The target was SH3 domain-binding glutamic acid-rich-like protein from Neognathae: MVIRVFVASSSGSVAIKKRQQDVVRFLEANRIEFEEVDITMSEEKRQWMYKNIPEDRQPAQGNPLPPQIFSDDRYCGDYDGFFESKESNTVFSFLGLKPSLASKES

The starting design was an 88-residue minibinder: NPGESEEEREERENREWLREARAFLRRVRRRARRMKRRGASREELRKLLNDVVYQQFLWVIDMEDPEVLAEALRLFQDLLDFIRELMQ

Modelled complex:
């Protein structure tokens, strides 16, 4: 099982950069293995991401914005879902991982 | 930066934003030239065009300063026109 974070490596949006960094830094701090999938210059990767987000979780307008988080091919959620999972202490469940073992520091 | 007003910070951040946009666009322009030199097909250049359109969206989606936005749109349009010309 591999956590995949779809990101745009070149974005002028401060908000998007910050959200991407927040997800990546959280995964690194918790030593969660993951891959970054850069959609900047790959229509194929952008189209895969669009296709694999469930219809009822697609944005009402436009295309889904990075970051988007998957566990293998299973959609976990976007930044809002990730943020909510951190606030409710359910982030490992959000990612499809075993509940965090003790010794969570940081 | 200490002593900087909020207005001065926004102006500096906007200038840095445009600098980054110009640097990004120069890199893509060089890539397009290399692709053409190496005989890239019309379809390969069209995929690059689509990538640039997507990047335009991501670069401008939350840029609120109208002068900065207008300049960015001009820069992106220039690159799009350049790639279209290579596709002839």
């Amino acid at each position: 099982m591999v956590i995949r974070v779809f990101v745009a490596s070149s974005s002028g949006s401060v908000a998007i950069k910050k959200r991407q960094q927040d997800v990546v830094r959280f995964l690194e701090a918790n030593r969660i293995e993951f891959e970054e999938v850069d959609i900047t210059m790959s229509e194929e990767k952008r189209q895969w991401m669009y296709k694999n987000i469930p219809e009822d979780r697609q944005p009402a307008q436009g295309n889904p914005l990075p970051p988007q988080i998957f566990s293998d091919d299973r959609y976990c959620g976007d930044y809002d879902g990730f943020f909510e999972s951190k606030e409710s202490n359910t982030v490992f469940s959000f990612l499809g991982l075993k509940p965090s073992l003790a010794s969570k520091e940081s | 930066n200490p002593g900087e007003s909020e207005e001065e910070r926004e102006e500096r951040e906007n200038r840095e934003w445009l600098r980054e946009a110009r640097a990004f666009l120069r890199r893509v322009r060089r890539r397009a030239r290399r692709m053409k030199r190496r005989g890239a097909s019309r379809e390969e250049l069209r995929k690059l065009l689509n990538d640039v359109v997507y990047q335009q969206f991501l670069w401008v989606i939350d840029m609120e300063d109208p002068e900065v936005l207008a300049e960015a749109l001009r820069l992106f349009q220039d690159l799009l026109d350049f790639i279209r010309e290579l596709m002839q």

The site combined target loops, including Ser10 to Ser13, Ile39 to Ser42 and Leu65 to Pro66, with charged helical residues such as Lys17, Glu43 and Arg46. The binder met it with helices 1 and 2 and the loop after helix 2. All structures and binding effects described here were predicted by computation, and none was measured.

## Variant 1: D51S

The predicted affinity of the D51S variant came out far ahead of the starting design. In binder helix 2, Asp51 had rested against target Met41 and formed a salt bridge with target Arg46. Serine kept only the methionine contact, while binder Phe24, Lys47 and Tyr54 gained packing against target Thr40, Glu43 and Asn63, respectively. A smaller, neutral side chain may have let the helices settle more closely. This variant became the current lead.

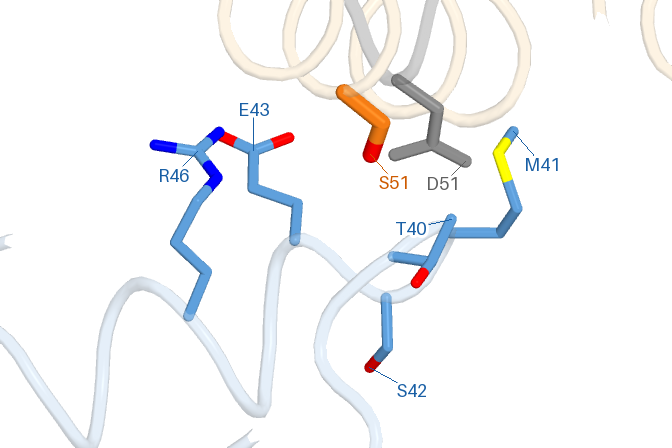
D51S beside target Thr40, Met41, Glu43 and Arg46, with the old side chain gray, the new one orange and target residues blue. Dashes in these pictures mark polar contacts in a single prediction; some don't hold up in repeat predictions, and the text doesn't count them.

## Variant 2: R46N

The R46N variant kept its predicted affinity, and the lead stood. The binder's Arg46, in helix 2, had only grazed target Glu43, and asparagine found no lasting partner. Binder Asn50 also lost its hydrogen bond to that glutamate, suggesting that neither interaction contributed much.

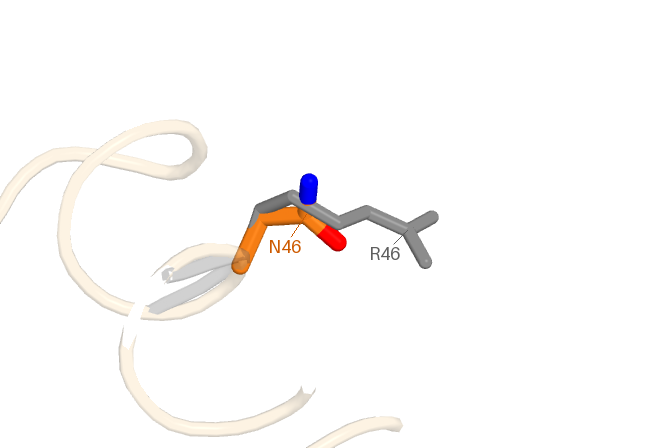
R46N in the binder, with no target residue near enough to be drawn.

## Variant 3: R31Y

With R31Y in helix 1, modelled binding held steady. Tyrosine lay against target Met41, which arginine had scarcely reached. An aromatic ring is a reasonable partner for methionine, but the added contact brought no evident benefit and the change was not kept.

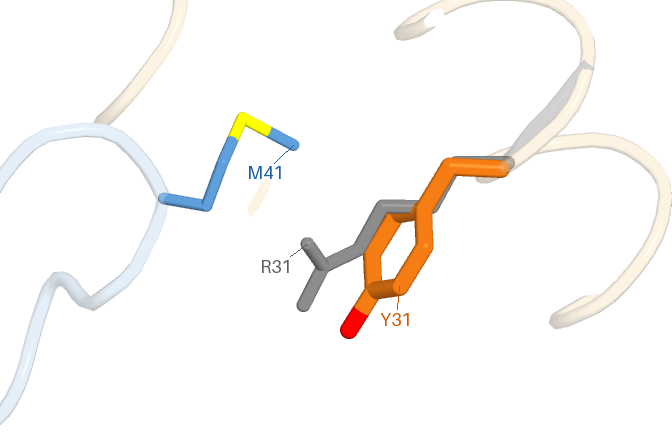
R31Y beside target Met41.

## Variant 4: W59H

W59H brought a steep decline in predicted affinity from the current lead. Trp59, in binder helix 2, had covered target Ser11 and Gly12, where the absence of a glycine side chain lets a broad ring approach the backbone. The histidine variant could not be placed reliably on the target, so its contacts were unknown.

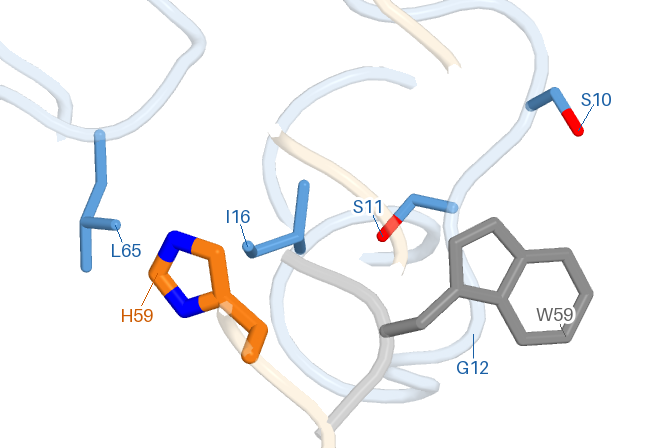
W59H laid onto the earlier design's pose, with target Ser10, Ser11, Gly12, Ile16 and Leu65.

## Variant 5: D62H

The computed affinity of the D62H variant came out even with the current lead. In the binder loop, histidine preserved aspartate's hydrogen bond to target Ser13 and added packing against target Ser13 and Ile16. The hydrogen bond may have been all this position needed, and Asp62 stayed.

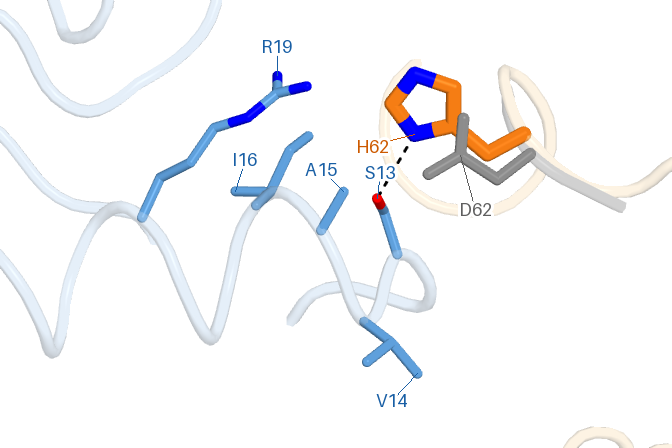
D62H with target Ser13, Val14, Ala15, Ile16 and Arg19.

## Variant 6: W59N

The W59N variant lost predicted affinity. Asparagine formed a hydrogen bond to the backbone of target Gly12 but gave up tryptophan's packing, and binder Tyr54 and Gln55 lost interactions too. Together with the histidine result, this suggested that the target loop needed a large ring surface that smaller polar groups could not supply.

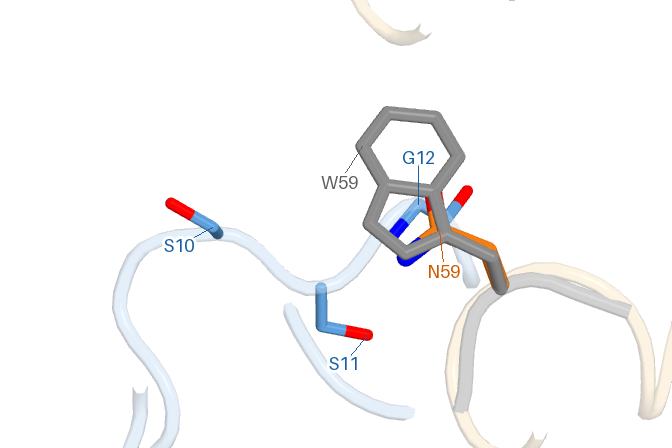
W59N beside target Ser10, Ser11 and Gly12.

## Variant 7: Q55A

With Q55A in helix 2, predicted binding improved. In the current lead, glutamine had pressed against target Thr40 and hydrogen-bonded to its backbone, whereas alanine hardly reached it. However, binder Ser51 gained a hydrogen bond to target Arg46, the backbone of binder Leu58 bonded to target Ser11, and binder Tyr54 traded contacts with target Asn63 and Pro64 for Thr40. Removing bulk probably let these neighbours fit better. The change joined D51S in the lead.

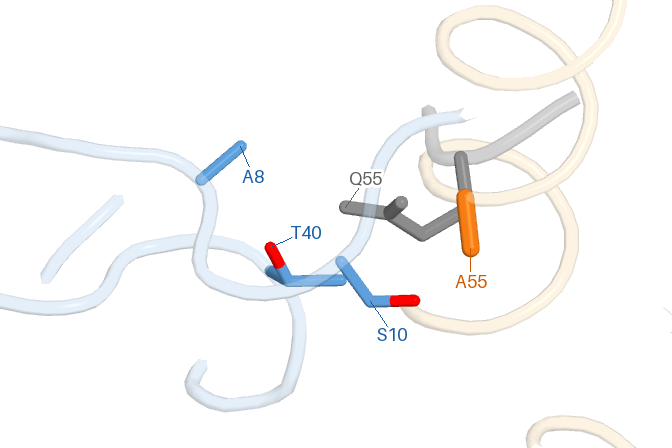
Q55A with target Ala8, Ser10 and Thr40.

## Variant 8: L48K

L48K caused a large drop in computed affinity from the current lead. Leu48, in binder helix 2, had made only glancing contact with target Met41, and the lysine variant gave no dependable bound arrangement. So slight a contact did not explain the loss, although leucine may have supported the binder's own fold.

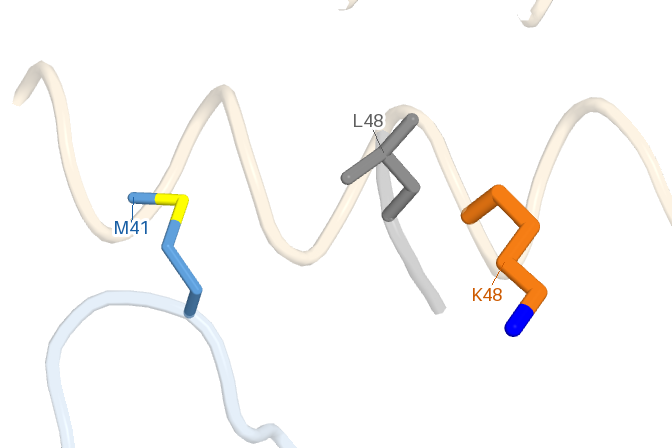
L48K near target Met41.

## Variant 9: S51R

The predicted affinity of the S51R variant fell far behind the current lead. Binder Ser51 had fitted against target Met41 while hydrogen-bonding to target Arg46. No trustworthy complex emerged with arginine, whose length and positive charge plausibly crowded the site and repelled the target's arginine.

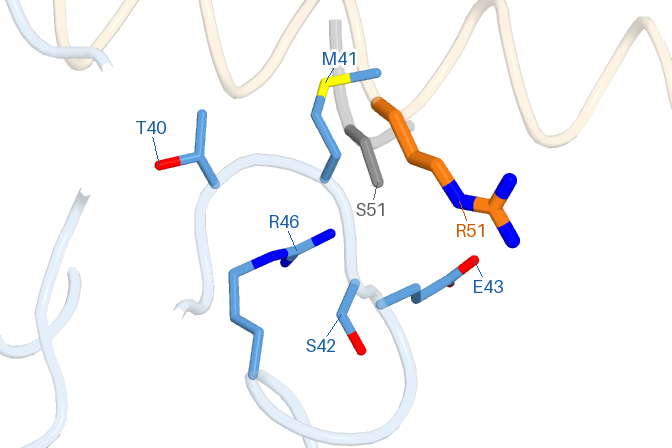
S51R with target Thr40, Met41, Ser42, Glu43 and Arg46.

## Variant 10: W17K

The W17K variant lost affinity in the prediction. Trp17, in binder helix 1, had lain against target Gly12 and hydrogen-bonded to its backbone. Lysine merely brushed target Gly12 and Val14. A flexible, charged chain appeared to be a poor substitute for a rigid ring offering both a flat surface and a hydrogen bond donor.

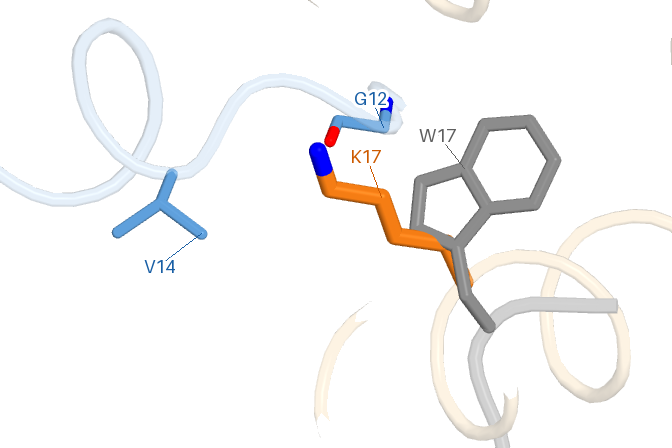
W17K beside target Gly12 and Val14.

## Variant 11: L58R

With L58R in helix 2, modelled binding worsened sharply. Leucine had bonded to target Ser11 through its backbone. Arginine instead reached target Ala8 and Pro66 and hydrogen-bonded to the backbone of target Ser10, while binder Tyr54 left target Thr40 and binder Trp59 lost a hydrogen bond to target Ser10. Placing a charge among nonpolar groups and disturbing the neighbours probably cost more than the new contacts returned.

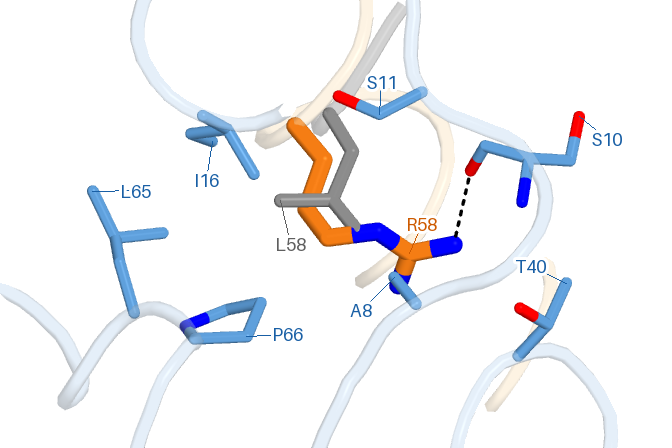
L58R with target Ala8, Ser10, Ser11, Thr40 and Pro66.

## Variant 12: D62K

D62K brought a decline in expected affinity from the current lead. Lysine lost aspartate's hydrogen bond to target Ser13 and only skimmed that residue, and the backbone bond from binder Leu58 to target Ser11 disappeared. Since histidine had preserved both the Ser13 bond and predicted affinity, that bond seemed more important than negative charge.

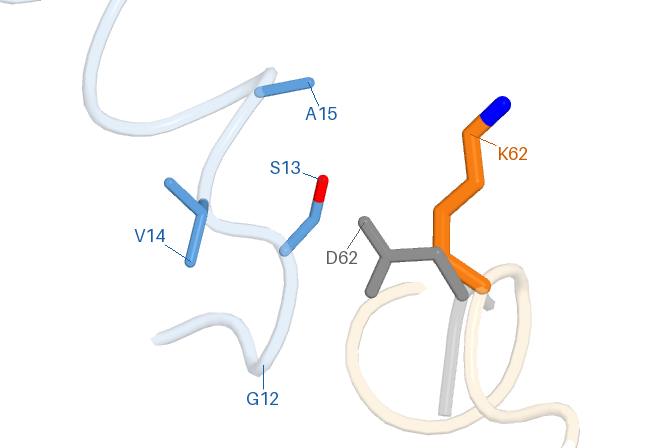
D62K with target Gly12, Ser13, Val14 and Ala15.

## Variant 13: N50F

Set against the current lead, the N50F variant came out level in predicted affinity. In binder helix 2, phenylalanine retained asparagine's packing against target Glu43 but could not hydrogen-bond to it, and binder Lys47 lost its salt bridge to target Glu44. Competition from water may have made these polar interactions worth little. Asn50 was retained.

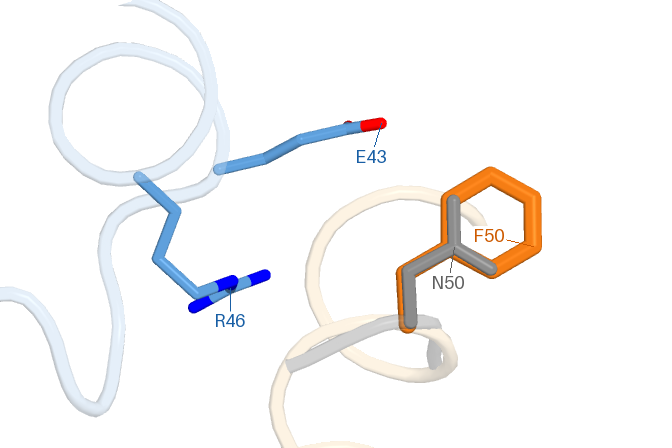
N50F beside target Glu43 and Arg46.

## Variant 14: F57G

The F57G variant gained predicted affinity and became the current lead. Phe57, in binder helix 2, had leaned on target Leu65. Glycine made no persistent contact, but binder Phe24 regained packing against target Thr40. Removing the ring may have eased the fit, though the contacts did not fully explain a gain from glycine, which usually destabilizes helices.

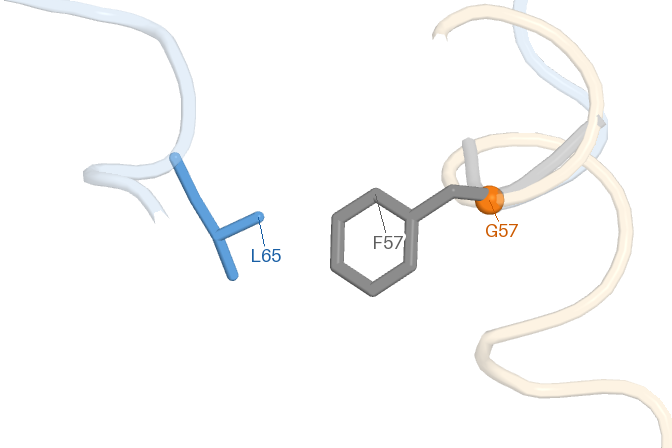
F57G beside target Leu65.

## Variant 15: R31L

With R31L in helix 1, computed binding remained about the same, and the change was not adopted. Arginine's marginal contact with target Met41 vanished with leucine. As tyrosine had also made little difference, this position appeared to be peripheral.

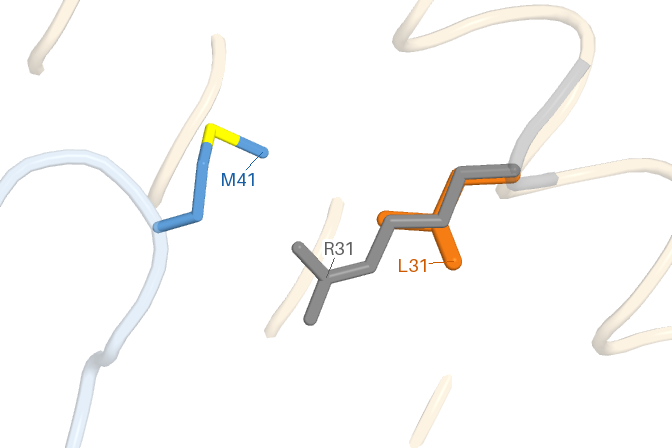
R31L near target Met41.

## Variant 16: Y54M

Y54M lowered predicted affinity relative to the current lead. In binder helix 2, methionine met the same target residues as tyrosine, namely Ile39, Thr40 and Arg46, so the partners alone did not explain the result. The rigid aromatic ring may have filled this surface better than a narrow, flexible chain.

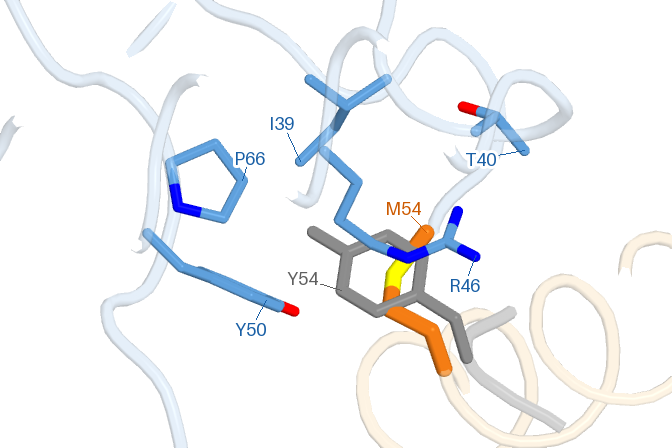
Y54M with target Ile39, Thr40, Arg46, Tyr50 and Pro66.

## The final design and the target's preferences

The best design carried D51S+Q55A+F57G and was predicted to bind far better than the starting design: NPGESEEEREERENREWLREARAFLRRVRRRARRMKRRGASREELRKLLNSVVYAQGLWVIDMEDPEVLAEALRLFQDLLDFIRELMQ

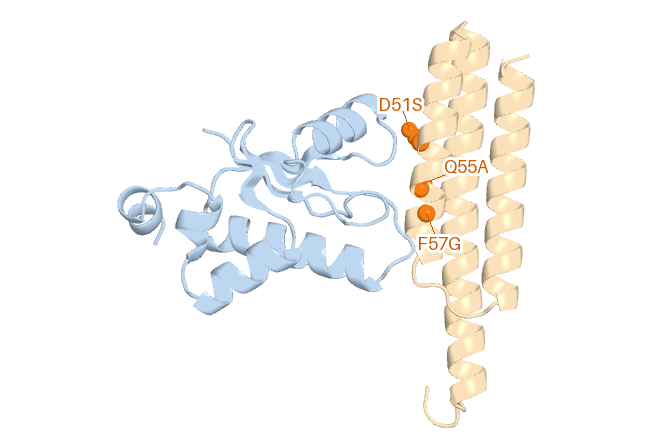
The final complex, with the target pale blue, the binder pale orange and the side chains that differ from the start as orange spheres.

The predictions favored large aromatic side chains as the binder's anchors: Trp17 and Trp59 against the target loop around Gly12, and Tyr54 against target Ile39, Thr40 and Arg46. Alongside them, they favored small residues in helix 2, with serine at 51, alanine at 55 and glycine at 57. Binder position 62 was best served by a hydrogen bond partner for target Ser13, either aspartate or histidine. Binder Glu20, Phe24, Val28, Lys47 and Ile61 also contacted the target, but were never varied.

Binder positions 31, 46 and 50 tolerated the changes tried without benefiting from them. The predictions argued against shrinking the aromatic anchors, and against long, positively charged side chains in place of binder Trp17, Leu48, Ser51, Leu58 or Asp62.